Scientist: What surface does this minibinder cover on its target, Elongator complex protein 5 from Agaricineae?

Target: MILPPFNLPEGIILLITDELGAPGKFLLHRALAQQLKADKTAIILSVSESLARWKALATKSNLNLEQRLNKGSLTFIDALNHIQPNFESPNQALGLDIIFEQIRSRLDQSTDESPLVILDDLASLEWMGFPTISLTRFLRALRALCLKKNATLIILQHILNPEDPQELLRNMLQISTYHLEVRPLSSGRSGTVSGEVALHLGFSAPPNPVKLIPRSAALQYRLTDTGPEFFAKGTSEVVL

Starting binder: GDEDDFDDFFDDDSDDDDLKRLRKRFQKKYKSLRKKFKKLRKKSESGNKDNDEFRRLAEKFRRYQEEFEEAAEEFLERN

Predicted complex (target, then binder):
């Protein structure tokens, strides 16, 4: 089970969407901390953030990423190290085949039943103008690999312009099992509340899904120095 | 938005005005970088590839995202 209080099953394809006013990265760090503290395999493919940024944020949850990198339980792949400015063909690599083989090789070496793969995020590459077809092919291949290896795939998708959503978002929704929607409060700020989270089906949802959380009952959260605290709308009681 | 029940759905969000300005500032920065990526891509299509400039712009894009996330977190923590 991953991401309390949502308690999602392992081995799923989880899409997390956020907006500029309600960053969702804290959910990635919550899942990462749970995985690494259980001494399980985690792989991060980062487009949006540097390793230094990931390390700094992980310190807030008492997680030493450098130690986990040295042990080999964490693998960090910086997508920007592999990017090339070749836009002449939709199938031409951004280094995506090299990245895919690194992930596949690491999963092949894992003896864990439930490895974790985090992708943050391919939408930034689409925004930069890289071909959607190439990114979609990579995403579908990564999904197939993760399902085959019983790995959990968590994809964070930043919605930079909600009035003009990116084409890749629709493709991500089609392949996902579940969708965590992080949004700013509809009324703006309310005391120390940072935002709200809803849980929806992905288009690939199983026949017996977990209990969903509609927007009307979205959990509110507060970001603290030690991590997120969740609570039901209209209460201050923390939901675990 | 004051104490009128009907208007409560659309309360005055003056505290959110600063967050909206922060979003708009970073969206403007992102749009500026997108134009530079577009120009660089045109040069690459004509055979004039500049991998170093592309990498430099991509790193700047990443730094803008990091700065925005930090600023948003600090803003939310203070209020």
């Amino acid at each position: 089970m991953i991401l309390p209080p949502f308690n999602l099953p392992e081995g799923i394809i989880l899409l997390i969407t956020d907006e500029l006013g309600a960053p969702g990265k804290f959910l990635l760090h919550r899942a990462l901390a749970q995985q690494l503290k259980a001494d399980k395999t985690a792989i991060i493919l980062s487009v949006s953030e540097s390793l230094a940024r990931w390390k700094a944020l992980a310190t807030k949850s008492n997680l030493n990423l450098e130690q986990r990198l040295n042990k080999g339980s964490l693998t960090f792949i910086d997508a920007l190290n592999h990017i090339q400015p070749n836009f002449e063909s939709p199938n031409q690599a951004l280094g995506l085949d090299i990245i895919f083989e690194q992930i596949r090789s690491r999963l092949d070496q894992s003896t864990d039943e439930s490895p974790l793969v985090i992708l943050d995020d391919l939408a930034s590459l689409e925004w930069m103008g890289f071909p959607t077809i190439s990114l979609t092919r990579f995403l579908r291949a990564l999904r197939a690999l993760c399902l085959k290896k019983n790995a959990t795939l968590i994809i964070l998708q930043h919605i930079l312009n909600p009035e003009d959503p990116q084409e890749l978002l629709r493709n991500m929704l089609q392949i996902s099992t579940y969708h965590l929607e992080v949004r700013p409060l509809s009324s703006g700020r309310s005391g120390t509340v940072s935002g709200e989270v809803a849980l929806h089906l992905g288009f690939s949802a199983p026949p017996n899904p977990v209990k969903l959380i509609p927007r009307s009952a979205a959990l509110q959260y507060r970001l603290t120095d030690t991590g997120p605290e969740f609570f039901a709308k209209g209460t201050s009681e923390v939901v675990l | 938005g004051d104490e009128d029940d009907f208007d409560d759905f659309f309360d005055d969000d003056s505290d959110d005005d600063d967050l909206k300005r922060l979003r708009k500032r970073f969206q403007k920065k992102y749009k500026s970088l997108r134009k530079k990526f577009k120009k660089l891509r045109k040069k690459s299509e004509s055979g004039n590839k500049d991998n170093d400039e592309f990498r430099r712009l991509a790193e700047k894009f990443r730094r803008y995202q990091e700065e925005f996330e930090e600023a948003a977190e600090e803003f939310l923590e203070r209020n």

Colleague: Its two helices lie across a greasy patch around the target's L80, W127 and M128, a polar stretch from S46 to R53, and loops carrying L20 and L160. All structures and effects on binding here are computed estimates, not measurements.

Scientist: The first trial is Y30->F, at a first-helix tyrosine resting against the target's L160. Would it be expected to mature affinity?

Colleague: No, predicted affinity erodes, and the complex can no longer be placed with confidence. Only a hydroxyl is removed, and it has no hydrogen bond to the target in the starting design, so the contacts don't explain the loss.

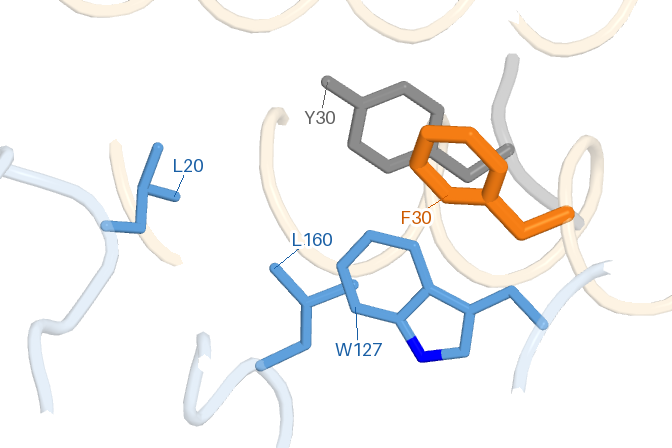
Y30->F near the target's L20, W127 and L160, with the old side chain gray, the new one orange and target residues blue. In every panel, a dashed line is a polar contact in that particular model; the text goes by what most predictions agree on, which may be fewer bonds.

Scientist: R23->E reverses a charge in the first helix, beside the target's L20 and G21. Is this variant modelled as a stronger binder?

Colleague: Yes, much stronger, and it becomes the parent sequence. Glutamate keeps both contacts and adds a hydrogen bond to the G21 backbone. The binder's F26 also reaches the target's L20, and its L76 and E77 reach L223. A hydrogen-bond acceptor may suit this loop better than arginine, letting the binder settle closer.

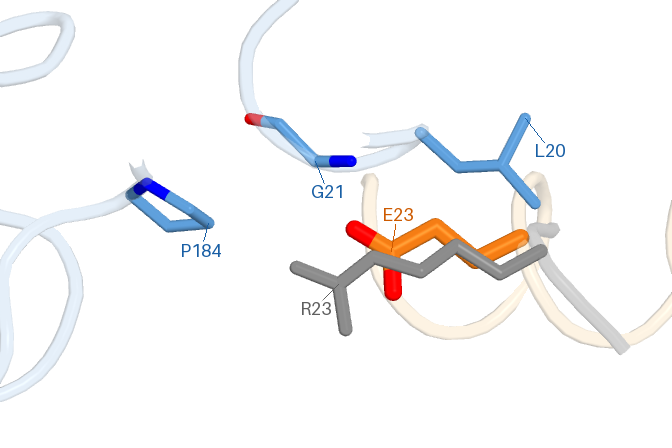
R23->E with the target's L20, G21 and P184.

Scientist: R55->Q changes a second-helix arginine that only grazes the target's Q84 in the parent sequence. What's the predicted effect on binding?

Colleague: Neutral, so R55 stays. Glutamine hydrogen-bonds to the target's L80 backbone, but the new contacts of the binder's F26 and L76 disappear. Gain and loss may cancel, and the charge seems dispensable.

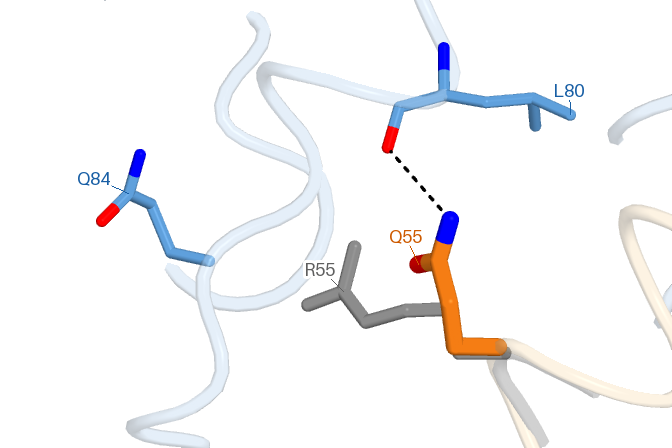
R55->Q with the target's L80 and Q84.

Scientist: Near the end of the second helix, F75 leans on the target's R189. Does F75->D represent a predicted improvement?

Colleague: No, a regression. Aspartate forms a salt bridge with R189, but the binder's F26 loses the target's L20, and its L76 loses L223. An exposed ion pair competes with water and probably cannot repay the packing given up.

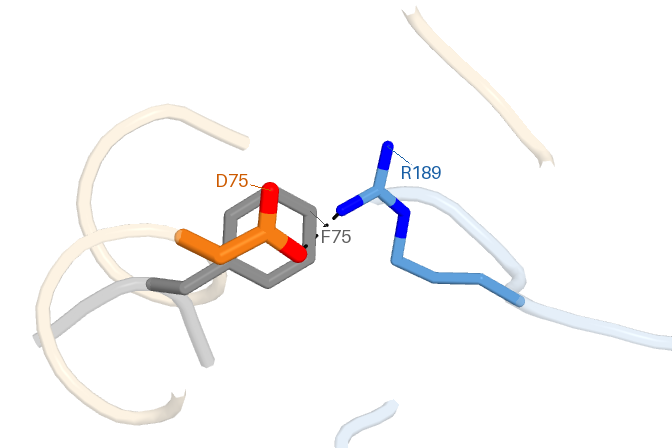
F75->D with the target's R189.

Scientist: Q65, midway along the second helix, touches the target's S48. Would Q65->G count as affinity-maturing in the predictions?

Colleague: No, predicted affinity falls sharply, and no reliable arrangement emerges. Glycine leaves no side chain to meet the target and makes a helix more flexible. Either could hurt at so central a position.

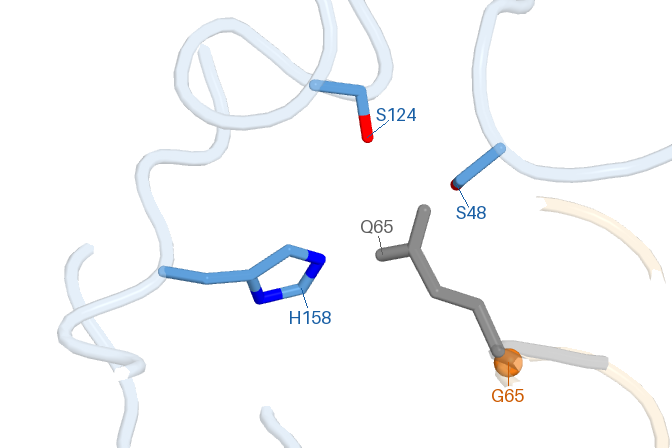
Q65->G with the target's S48, S124 and H158.

Scientist: L40, in the first helix, has no consistent contact with the target. Is the L40->P variant expected to bind more strongly?

Colleague: No, far more weakly, and its placement is uncertain. Proline lacks the backbone NH that a helix needs. It probably distorts the segment presenting the binder's F37 and R41 to the target's M128 and G129.

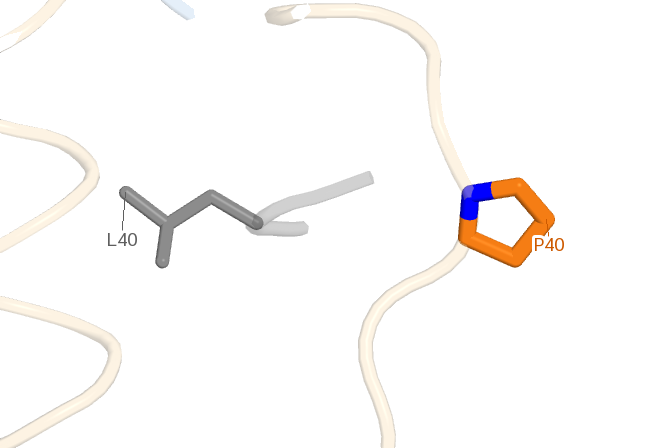
L40->P laid onto the parent's pose, with no target residue close enough to be drawn.

Scientist: E66, in the second helix, lies against the target's E49 and R53 and hydrogen-bonds to both the side chain and backbone of S50. What is E66->A predicted to do to binding?

Colleague: Negative, strongly so, with no trustworthy complex. Alanine is comfortable in a helix, so the likelier cause is losing the carboxylate that holds S50.

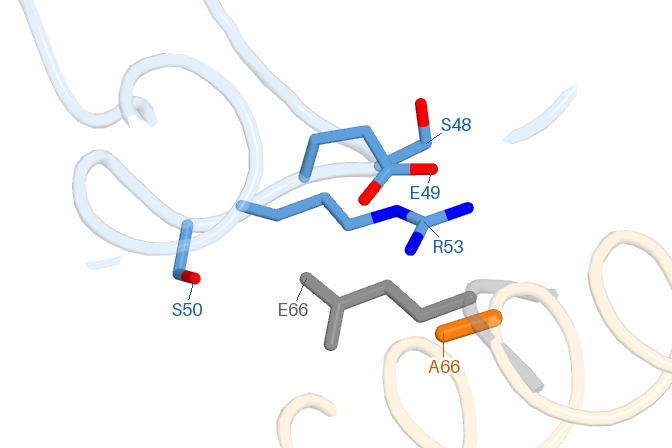
E66->A with the target's S48, E49, S50 and R53.

Scientist: L33 is another first-helix leucine without a steady target contact. Does L33->R improve modelled binding?

Colleague: No, it is a large regression, and the binder finds no convincing position. Interface contacts don't account for it. The leucine may help hold the binder's helices together, a job that a long, charged side chain would do poorly.

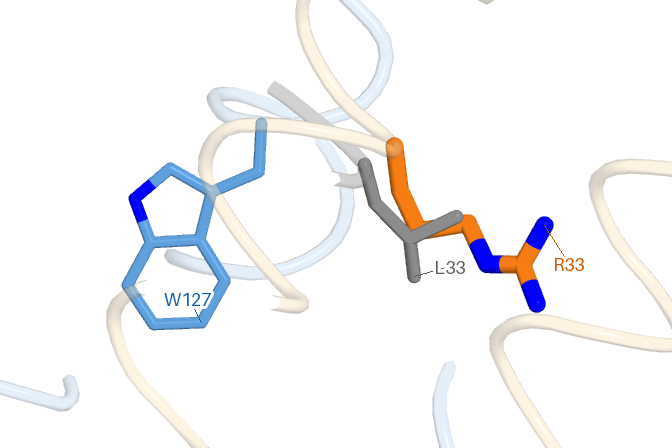
L33->R with the target's W127.

Scientist: E66->N returns to the glutamate that holds the target's S50. Would this edit be expected to mature affinity?

Colleague: No, predicted affinity erodes badly. Asparagine merely brushes the target's S48, E49 and R53, and the S50 hydrogen bonds vanish. The binder's E73 also loses its salt bridge to R53, and new contacts elsewhere don't compensate. Taken with alanine, this suggests the site needs glutamate's reach, its charge, or both.

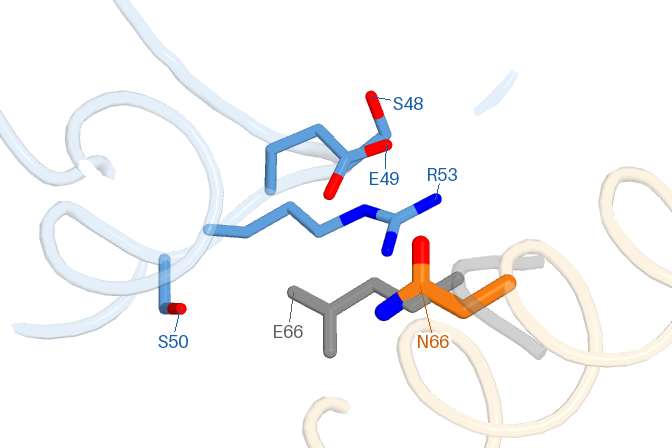
E66->N with the target's S48, E49, S50 and R53.

Scientist: L76, near the binder's C terminus, nestles against the target's S194 and L223. Is L76->E a stronger binder in the prediction?

Colleague: No, a weaker one. Glutamate keeps S194 but loses L223, presumably because a carboxylate is a poor partner for leucine. Farther away, the binder's F54 loses the target's F130, and its E66 loses a hydrogen bond to S50.

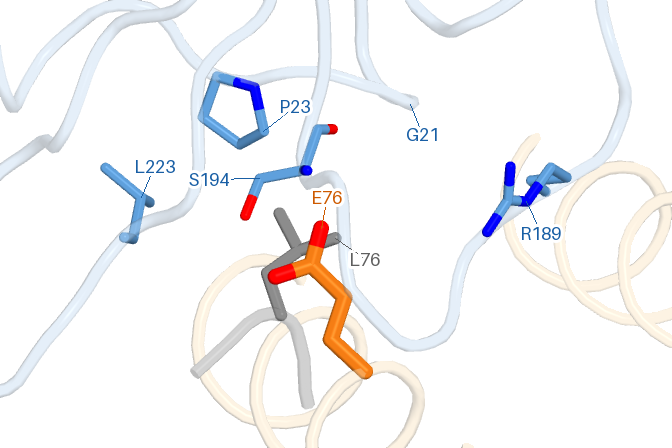
L76->E with the target's G21, P23, R189, S194 and L223.

Scientist: R62, in the second helix, forms a salt bridge with the target's D78, hydrogen-bonds to the S46 and V47 backbone, and touches S48, E49 and L80. What's the computed effect of R62->K?

Colleague: Negative, by a wide margin, with no dependable binding mode. Positive charge alone seems insufficient. Arginine's flat guanidinium can donate hydrogen bonds to several partners across a span that lysine's amine probably cannot cover.

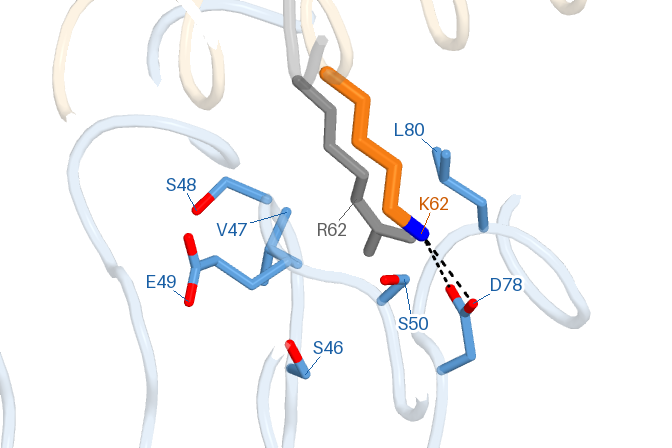
R62->K with the target's S46, V47, S48, E49, S50, D78 and L80.

Scientist: Q65->N shortens the glutamine beside the target's S48 by one carbon. Does that represent an improvement in predicted binding?

Colleague: Yes, an improvement, and it joins E23 in the parent sequence. Asparagine hydrogen-bonds to the S48 backbone, perhaps because the shorter chain positions its amide better. The binder's S44 also bonds to the target's P85 backbone, although R62 gives up its bond to S46.

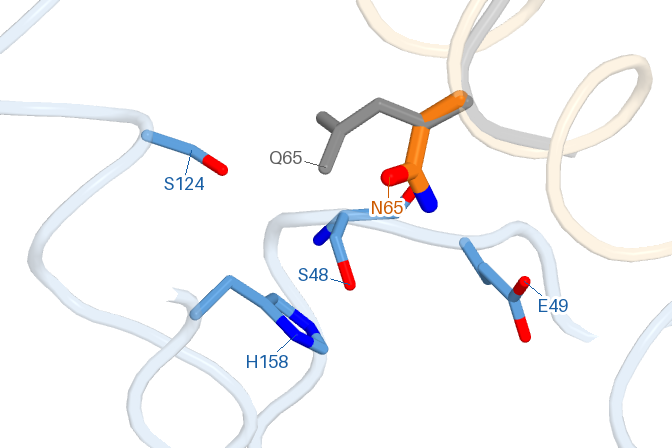
Q65->N with the target's S48, E49, S124 and H158.

Scientist: R62 still holds the target's D78 and V47 backbone. Would R62->E be considered affinity-maturing, going by the predictions?

Colleague: No, predicted affinity drops steeply, and the docking is unresolved. Glutamate cannot donate those hydrogen bonds and would bring negative charge near the target's D78 and E49. Together with lysine, it points to a need for arginine itself.

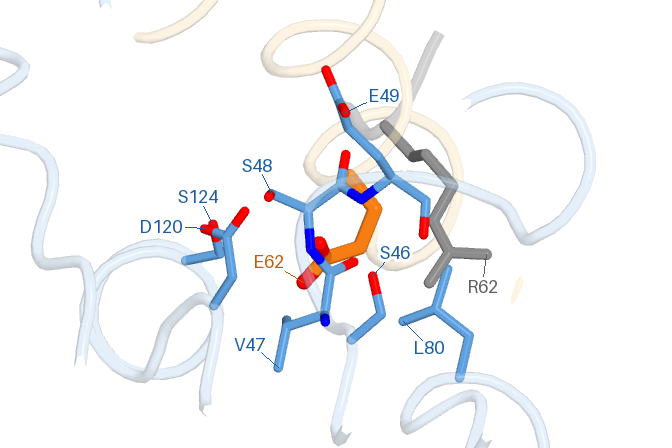
R62->E laid onto the parent's pose, with the target's S46, V47, S48, E49, L80, D120 and S124.

Scientist: A58, in the second helix, sits against the target's L80 and M128. Is the A58->K variant predicted to be stronger?

Colleague: No, far weaker, with no credible fit. Alanine's methyl probably occupies a tight, nonpolar spot where lysine would both crowd the target and bury a charge.

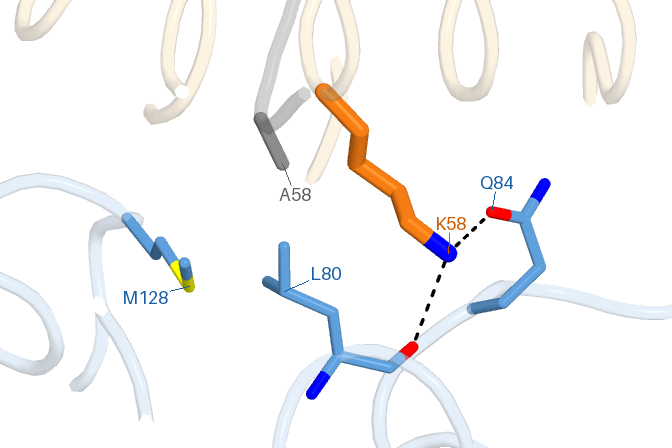
A58->K with the target's L80, Q84 and M128.

Scientist: A72, farther along that helix, hardly reaches the target's P23. How is A72->W expected to affect binding?

Colleague: Negative. Tryptophan does cover the target's G21 and P23, but the binder's E77 loses both its salt bridge to K60 and its contact with L223. The bulky ring may lever the helix end away.

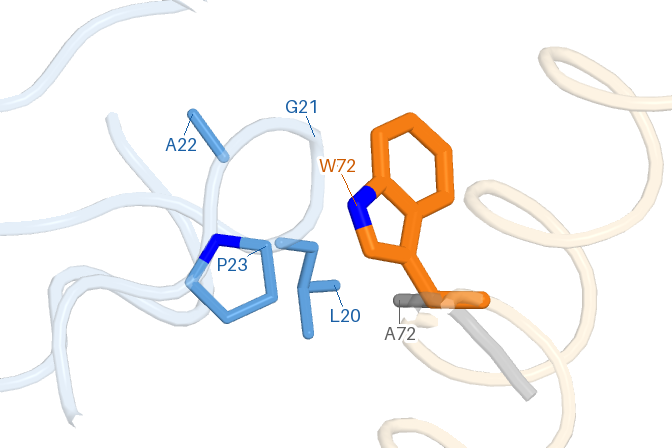
A72->W with the target's L20, G21, A22 and P23.

Scientist: N65->Y replaces the asparagine bonded to the target's S48 backbone. Does this variant improve on the parent sequence in predicted binding?

Colleague: Yes, it improves and is kept. Tyrosine gives up that bond but lies against the target's E49, H158 and L160, and hydrogen-bonds to H158. The binder's Y30 gains a bond to D164, while its F37 reaches W127 and its F61 reaches L160. The ring probably fills space that the amides leave open while still offering a polar tip.

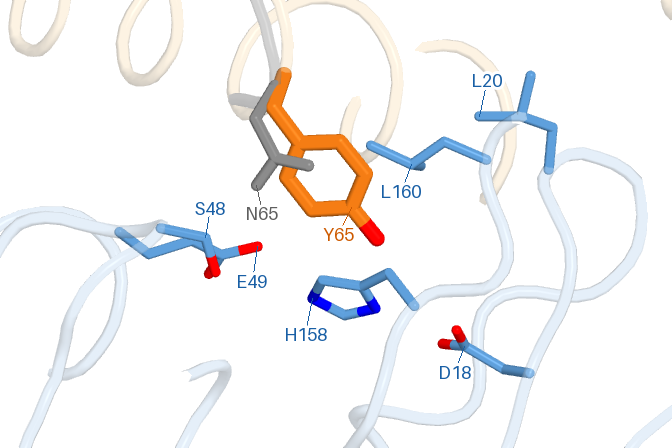
N65->Y with the target's D18, L20, S48, E49, H158 and L160.

Scientist: Which design comes out best overall?

Colleague: The one carrying R23->E/Q65->Y. It has a confidently modelled interface and is predicted to bind far better than the start.

Final binder: GDEDDFDDFFDDDSDDDDLKRLEKRFQKKYKSLRKKFKKLRKKSESGNKDNDEFRRLAEKFRRYYEEFEEAAEEFLERN

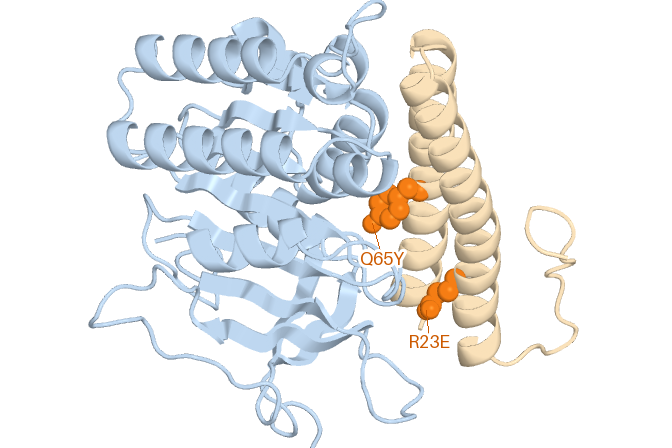
The final complex, with the target pale blue, the binder pale orange and side chains that differ from the start as orange spheres.

Scientist: So what does this target want from a binder?

Colleague: The predictions favor a polar core of arginine at binder position 62, facing the target's D78 and nearby backbone, and glutamate at 66, holding S50. Beside it, they favor tyrosine at 65 to reach H158, and a small alanine at 58 against L80 and M128. The binder's F37, F54 and F61 also cover that greasy patch, though no trial tests them.

Toward the edges, they favor glutamate at 23 beside the target's L20, tyrosine at 30, and the nonpolar F75 and L76, while position 55 accepts arginine or glutamine. They disfavor bulk at 72, charge at 33 or 58, acids at 75 or 76, and proline or glycine at the helical positions tried. Even a new salt bridge or extra packing can accompany weaker predicted binding when contacts elsewhere are lost.